# Mutations in a minibinder against ribosomal RNA small subunit methyltransferase G

The target was ribosomal RNA small subunit methyltransferase G from Acidobacteriota.

Target sequence: MLTPESSPLLFDRYLALLGQWNQTHALTSLAPADRYEELILDASILLPHLETVPAGSHVVDFGSGAGIPAIVLAILRPDLRITALDAAQKKTMFIQQVILELKLANVEALHGRAELIPSLHASVGVAKAVGSPRLLASWMDRHTVPGGFFLALKSQDWMNEEHPAHWSCTPHPYQLPTRGSRVVLRMDPV

Starting binder: MDIEELEKRVDEAFKKYPDLSPQTKKNAKIIIFSIASAYEKLAKEEEDDDDDDDGRRRRRRARRLEFTIKFYLDNVLPEYDKKRKEKQ

Folding the sequences together gives this model.
Amino acid sequence: MLTPESSPLLFDRYLALLGQWNQTHALTSLAPADRYEELILDASILLPHLETVPAGSHVVDFGSGAGIPAIVLAILRPDLRITALDAAQKKTMFIQQVILELKLANVEALHGRAELIPSLHASVGVAKAVGSPRLLASWMDRHTVPGGFFLALKSQDWMNEEHPAHWSCTPHPYQLPTRGSRVVLRMDPV
Amino acid sequence: MDIEELEKRVDEAFKKYPDLSPQTKKNAKIIIFSIASAYEKLAKEEEDDDDDDDGRRRRRRARRLEFTIKFYLDNVLPEYDKKRKEKQ
Repeated sequence: MLTPESSPLLFDRYLALLGQWNQTHALTSLAPADRYEELILDASILLPHLETVPAGSHVVDFGSGAGIPAIVLAILRPDLRITALDAAQKKTMFIQQVILELKLANVEALHGRAELIPSLHASVGVAKAVGSPRLLASWMDRHTVPGGFFLALKSQDWMNEEHPAHWSCTPHPYQLPTRGSRVVLRMDPV
Repeated sequence: MDIEELEKRVDEAFKKYPDLSPQTKKNAKIIIFSIASAYEKLAKEEEDDDDDDDGRRRRRRARRLEFTIKFYLDNVLPEYDKKRKEKQ
């Protein structure tokens, strides 16, 4: 279990690695001053929605990108098993470097397409800014265990995106301090 | 902001949510203290590369930290309380 003193250093190290890699890879367009709020603080809103998820449960971050929210969840819930899935090899190589440098024991990077790989048997799916609710549901249909659900970090435009017929979508709106209105979209199979 | 003062402020806010688990309180402190550390580092980088008034930059950093603490207290902690009541 991580201590408060070690965990703040891990987020700083993540952002340092991101900055280094971003010099030669397009991992983020965020200015350095915005990264903590947009990547770390934003992901932390998922924690209440994961409070009742038991230790050992498998969480899959679909389209993990620079490892968000996967890395934040790995640091703050070391009792969960996390897979950071992304179809772009350069993204998963970055995530793997983060895992090695921060010595994270509960997260893996997986290079693959959600619609093509075998089921990951996810108790929870998570995603930030990737795909419509209909697309996310289609991925989770393939990867869910019974009773599994999905949490998506979306903008307010989620209502204008395609919605699934057999997954409910329950919005939980919030405001980032300077980055605008957002929603955690809770999705459950009906 | 002094670390002890920040911790006292966070502990005072926890009194509004008496059912928070020890792990939830620990995670709240990790995020809030990480934000304080991150803004301190950004302040050092800005001093090296910016001609702006030191007082203005210091006030801006303090405001960002305050907004971030308020975000956690107004959005994250209440959501924990809501989820715990739904489980009961």

All structures and outcomes described here were computed, and none was tested experimentally.

## Round 1: N27S and E79R

In the starting design, the first baseline, Asn27 in helix 2 touched target Leu76 and hydrogen-bonded to its backbone, while Glu79 in helix 3 lay against target Pro48 and His49. Mutating both was predicted to be harmful, and the pair was dropped. Arg79 reached target Ile45, Pro48 and the Pro173 backbone, but Ser27 made no lasting contact. Serine was probably too short, although either mutation could have caused the decline.

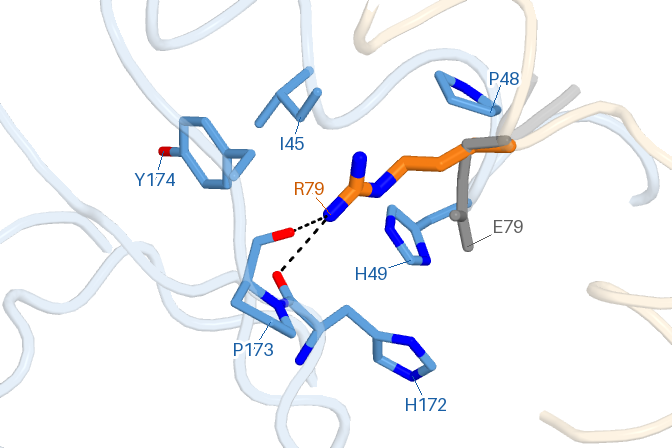
E79R near target Pro48, His49 and Pro173, with the old side chain gray, the new one orange and target residues blue. Throughout, dashed lines are the polar contacts of just the one model drawn; the text counts only contacts that most of the models share.

## Round 2: A38R and R84N

Ala38 in helix 2 rested on target Tyr36, and Arg84 in helix 3 formed a salt bridge with target Glu51. The pair was predicted to be harmless but offered no gain, so the baseline stood. Arg38 kept its aromatic neighbor and paired with target Asp12, whereas Asn84 hardly reached Glu51. One salt bridge may have compensated for the other.

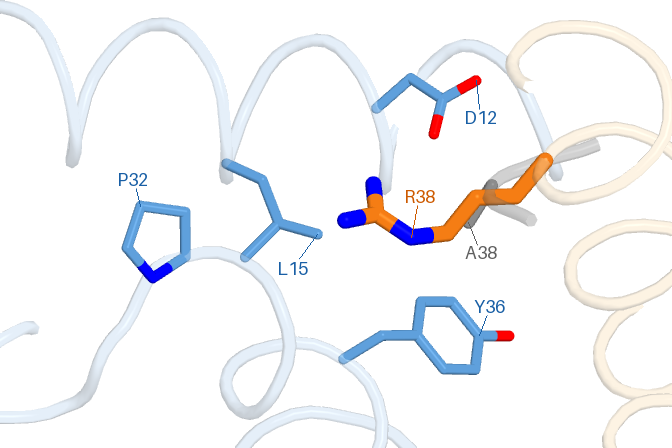
A38R beside target Asp12 and Tyr36.

## Round 3: D11E

Asp11 in binder helix 1 had no stable contact with the target. Lengthening it to glutamate was predicted to be neutral and was not adopted. Glu11 also stayed clear of the target and preserved the charge, which probably explains the result.

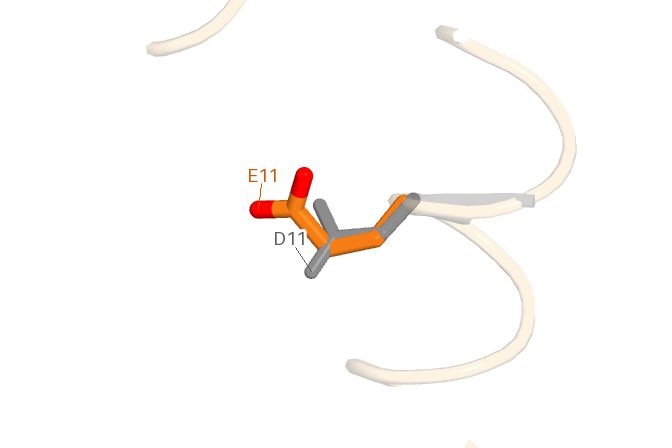
D11E, with no target residue close enough to draw.

## Round 4: K41R

Lys41 in helix 2 lacked a consistent partner on the target. Arginine was predicted to be harmless here, and the baseline kept lysine. Arg41 lay against target Asp12, and binder Ser34 reached target Phe11, but these additions brought no evident advantage.

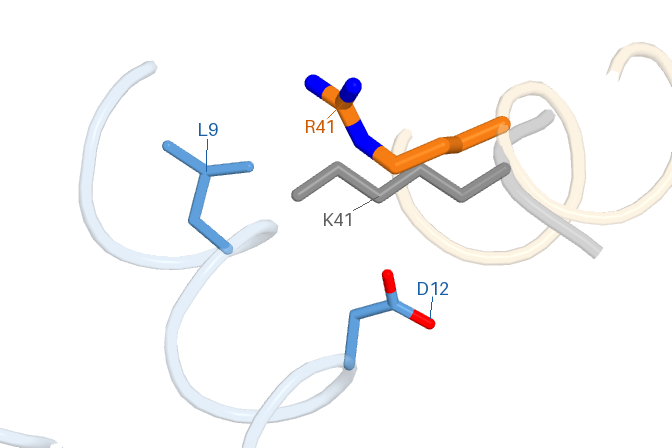
K41R near target Leu9 and Asp12, with the old binder superimposed on the new pose.

## Round 5: D52G

Asp52 sat in a binder loop without engaging the target. The prediction for glycine was neutral, leaving the baseline unchanged. Gly52 likewise found no partner. Elsewhere, binder Asn27 lost its hold on target Leu76, perhaps offset by gains such as a hydrogen bond from binder Glu79 to target His172.

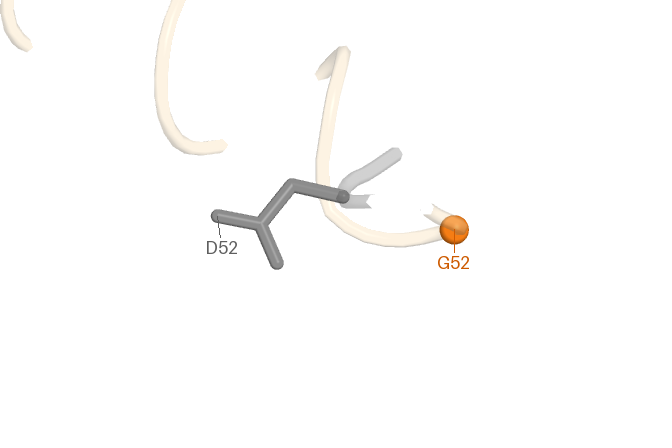
D52G, with the old binder overlaid on the new pose and no target residue near enough to show.

## Round 6: E79F

Binder Glu79, next to target Pro48 and His49, became phenylalanine. The mutation was predicted to be harmless, though not helpful, and was set aside. The ring kept both contacts and added target His172, but binder Thr68, Phe71 and Val76 lost contact with target Leu41, Leu176 and Ile45, respectively. Accommodating the ring may have cost as much packing as it supplied.

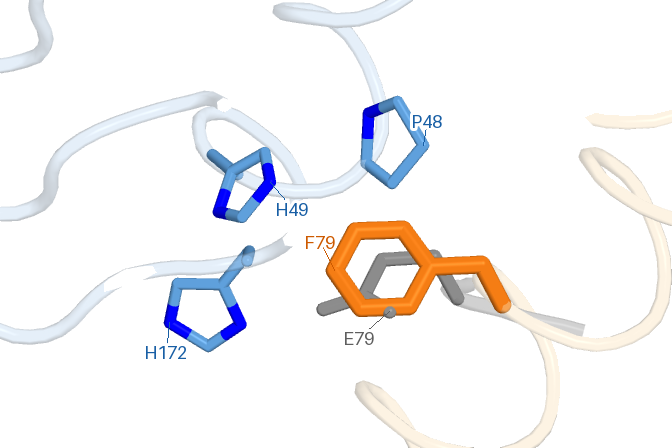
E79F among target Pro48, His49 and His172.

## Round 7: K82Y

Lys82 in helix 3 made no persistent target contact. Tyrosine had a neutral predicted effect and was not retained. It only grazed target Pro48, apparently too peripheral to contribute. Binder Arg84 lost its salt bridge with target Glu51, suggesting that this pairing was dispensable.

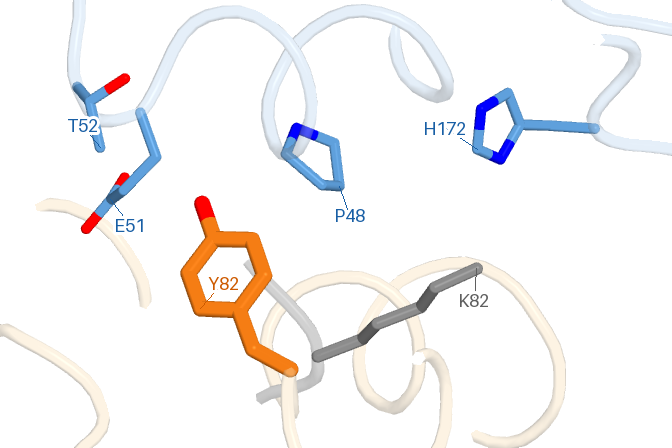
K82Y with target Pro48, Glu51, Thr52 and His172.

## Round 8: N75Q and V76T

In helix 3, Asn75 brushed target Ile45, Tyr174 and Gln175, while Val76 sat against target Ile45 and Pro48. Together the mutations were predicted to be harmful and were rejected. Gln75 gained a hydrogen bond to the target Gln175 backbone, and Thr76 kept valine's partners. Placing a hydroxyl against nonpolar side chains may have been costly, but neither mutation was tested alone.

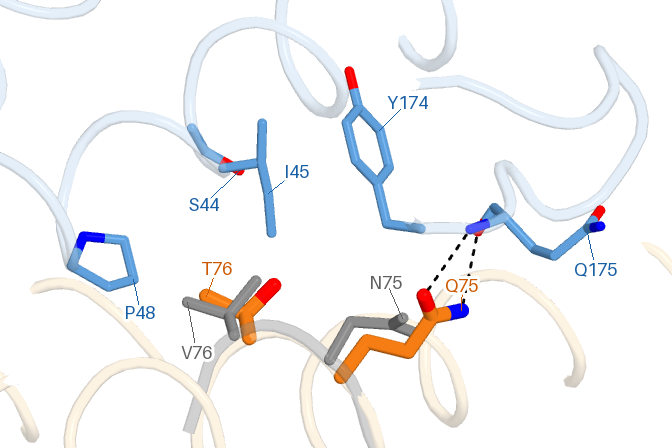
V76T and N75Q near target Ile45, Pro48 and Gln175.

## Round 9: E79L

Leucine replaced binder Glu79, which touched target Pro48 and His49. This was predicted to be helpful and gave a new baseline. Leu79 rested on Pro48 alone. Among other shifts, binder Ile30 reached target Phe11 and Arg64 hydrogen-bonded to target Thr178, while Val76 left target Ile45. A medium-sized aliphatic side chain plausibly suited the proline ring better than a carboxylate did. Hydrophobicity alone seemed insufficient, since phenylalanine had brought no gain.

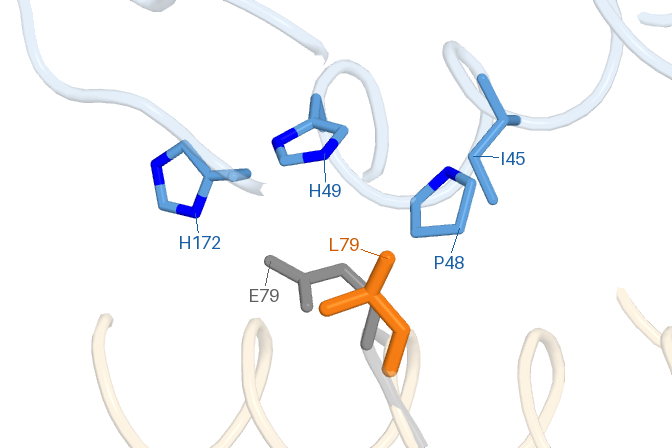
E79L with target Ile45, Pro48, His49 and His172.

## Round 10: F71I

Phe71 in helix 3 spanned target Leu41, Tyr174, Gln175 and Pro177. Its replacement by isoleucine was predicted to be harmful, so phenylalanine stayed. Of those partners, Ile71 retained only Gln175 and Pro177, and binder Arg64 lost its bond to target Thr178. The smaller, branched side chain probably could not bridge this broad patch.

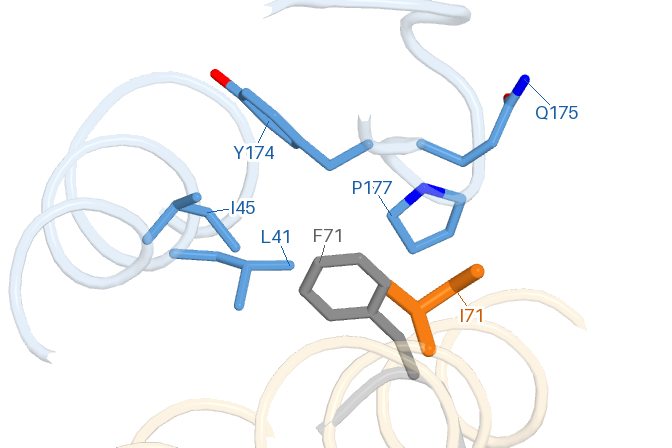
F71I facing target Leu41, Tyr174, Gln175 and Pro177.

## Round 11: N27R and Y80D

Binder Asn27 bonded to the target Leu76 backbone, and Tyr80 in helix 3 covered target Leu47, Pro48 and Glu51. The double mutation was predicted to be very harmful and was discarded. Arg27 lay near target Arg77, Asp80 lay near target Glu51, and the binder shifted. Repulsion between like charges at both sites, together with lost packing, was the likely cause, though the contributions could not be separated.

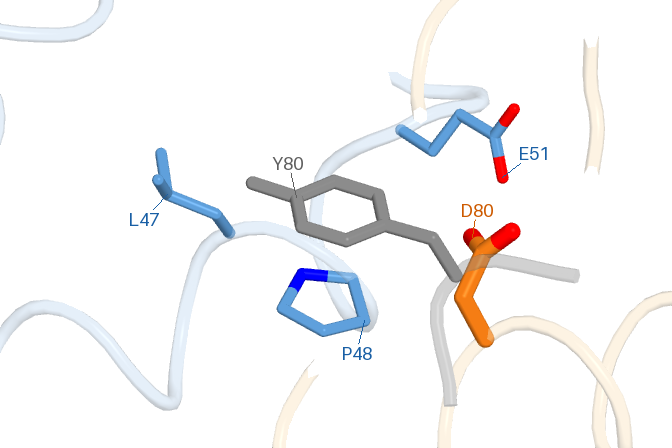
Y80D beside target Leu47, Pro48 and Glu51.

## Round 12: A38S

Binder Ala38, against target Tyr36, was changed to serine. Predicted to be helpful, the mutation joined E79L in the baseline. Ser38 kept the same partner, so its own contacts did not explain the gain. Helix 2 may have settled more favorably, as binder Ser34 now hydrogen-bonded to target Tyr36 and Phe33 met target Pro8.

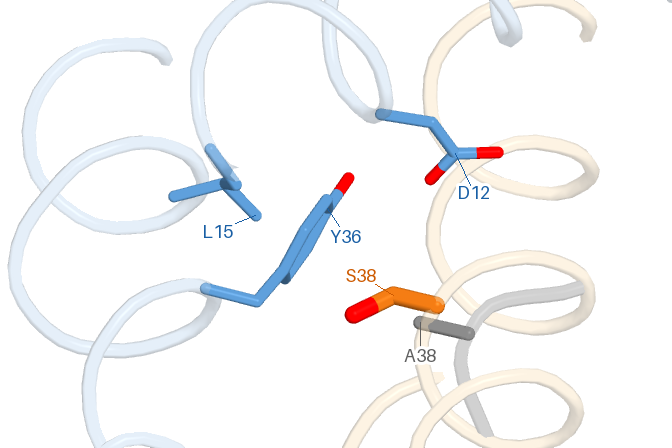
A38S near target Asp12, Leu15 and Tyr36.

## Round 13: Y72N and K87Y

In helix 3, Tyr72 lightly touched target Leu41 and Ser44, and Lys87 leaned on target Thr52. The combination was predicted to be severely harmful and was not kept. The binder could no longer be placed reliably on the target, so no new contacts could be interpreted and neither mutation could be singled out.

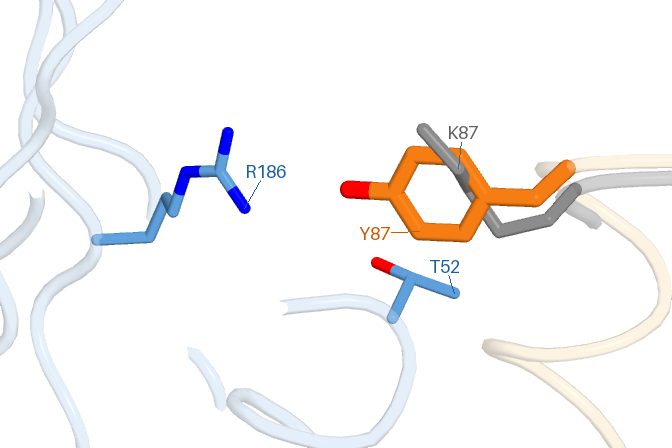
K87Y with target Thr52 and Arg186.

## Round 14: S34N and Y72F

Ser34 in helix 2 sat among target Pro8, Phe11 and Tyr36, hydrogen-bonding to the last, while binder Tyr72 skimmed target Leu41 and Ser44. These mutations were predicted to be harmful, and the baseline held. The binder moved, bringing Asn34 against target Leu2 and Leu76 and leaving Phe72 without a stable partner. Asparagine may have fitted serine's niche poorly, although removing the Tyr72 hydroxyl could also have mattered.

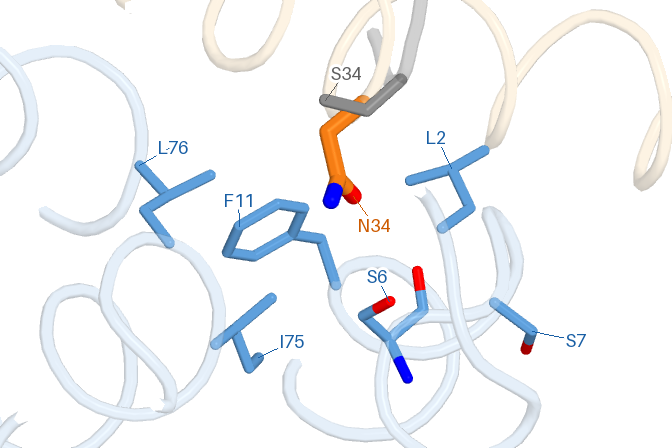
S34N near target Leu2, Phe11 and Leu76, with the old binder superimposed on the new pose.

## Round 15: L79V and K87Y

Binder Leu79 and Lys87 contacted target Pro48 and Thr52, respectively. Changing both was predicted to be strongly harmful, and neither change was carried forward. Val79 touched target Pro48 and His49, Tyr87 scarcely reached target Thr52, and binder Asn27 and Ile31 lost hydrogen bonds to target Leu76 and Tyr36. K87Y had now appeared in two large declines, which made it suspect, but it was never isolated.

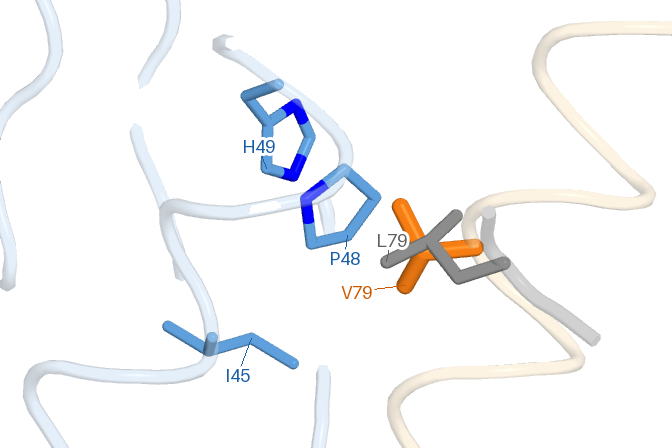
L79V beside target Ile45, Pro48 and His49.

## Round 16: S37I and F67M

Ser37 in helix 2 hydrogen-bonded to target Asp12, and Phe67 in helix 3 made only glancing contact with target Pro177. The pair was predicted to be helpful and entered the baseline. Ile37 lay across target Pro8, Leu9 and Asp12, and Met67 settled on Pro177. Target Asp12 also gained a salt bridge with binder Lys41. Better nonpolar packing at either site may have been responsible, with the lysine making up for serine's lost bond.

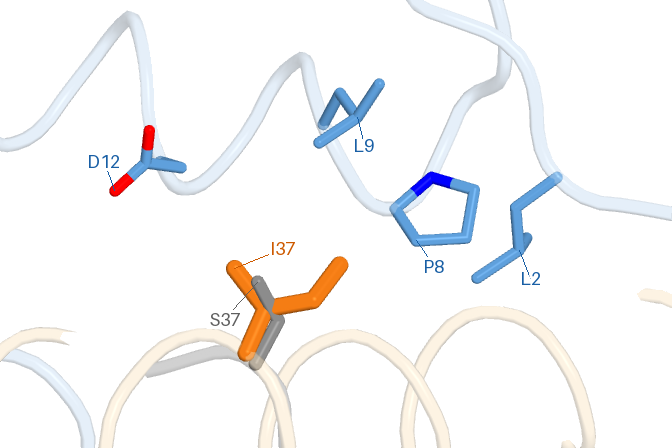
S37I with target Leu2, Pro8, Leu9 and Asp12.

## Round 17: Y80I and K83A

In helix 3, Tyr80 lay over target Leu47, Pro48 and Glu51, whereas Lys83 had no regular partner. Mutating them together was predicted to be helpful, and both changes were kept. Ile80 preserved tyrosine's contacts, Ala83 met target Glu51, and binder Tyr72 now rested against target Ser44 and Leu47. Smaller side chains may have let the helix sit closer, outweighing a new like-charge approach between binder Arg64 and target Arg179.

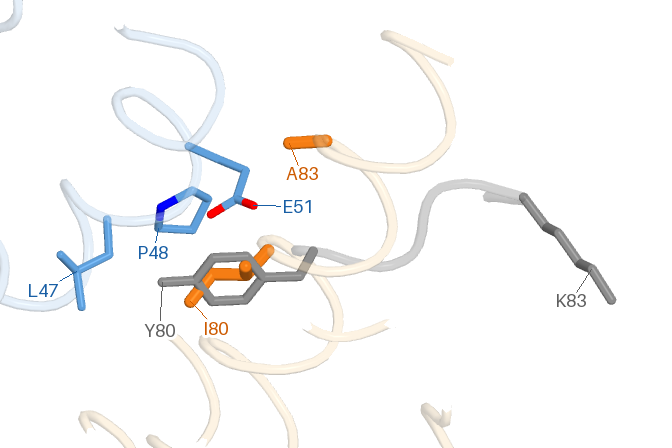
Y80I and K83A near target Leu47, Pro48 and Glu51.

## Round 18: S34W

Tryptophan replaced binder Ser34, which still touched target Pro8 and Phe11 and hydrogen-bonded to target Tyr36. The mutation was predicted to be very harmful, and serine remained. Trp34 reached target Leu15 and Ile40 and bonded to target Asp12, but it lost Tyr36, as did binder Ile31 and Ile35. The bulky indole probably pushed this stretch of helix 2 out of its close fit.

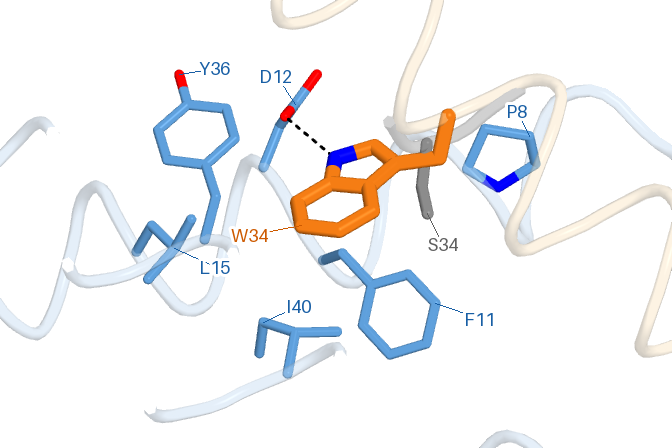
S34W among target Pro8, Phe11, Asp12, Leu15, Tyr36 and Ile40.

## The design with S37I, A38S, F67M, E79L, Y80I and K83A

The best design was the baseline from round 17. It was predicted to be far better than the start, and its interface was modelled with confidence.

Final binder: MDIEELEKRVDEAFKKYPDLSPQTKKNAKIIIFSIAISYEKLAKEEEDDDDDDDGRRRRRRARRLEMTIKFYLDNVLPLIDKARKEKQ

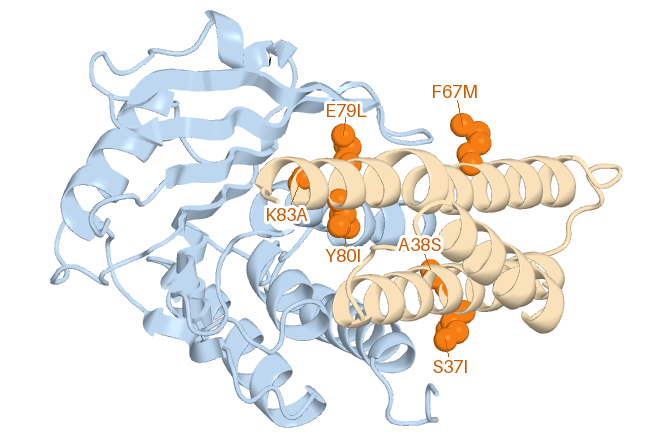
The final complex, with the target pale blue, the binder pale orange and side chains that differ from the start shown as orange spheres.

On binder helix 2, the predictions favored small residues facing target Tyr36, with serine at both 34 and 38, although 38 also tolerated arginine in a double mutant. Around them, nonpolar Ile30, Phe33 and Ile37 covered target Pro8, Asn27 bonded to the target Leu76 backbone, and Lys41 paired with target Asp12.

On helix 3, they favored phenylalanine over isoleucine at 71, bridging target Leu41 and the segment from Tyr174 to Pro177, with binder Met67 alongside. The target patch around Pro48 was best matched by aliphatic binder residues: Val76, Leu79 and Ile80, followed by a small Ala83. Of the retained mutations, only E79L and A38S were assessed individually.

The predictions disfavored bulk at binder position 34, even when it reached new partners. With less certainty, because the mutations came in pairs, they also argued against replacing binder Asn27 or Tyr72, a polar residue at 76, tyrosine at 87, and like charges beside target Glu51 or Arg77.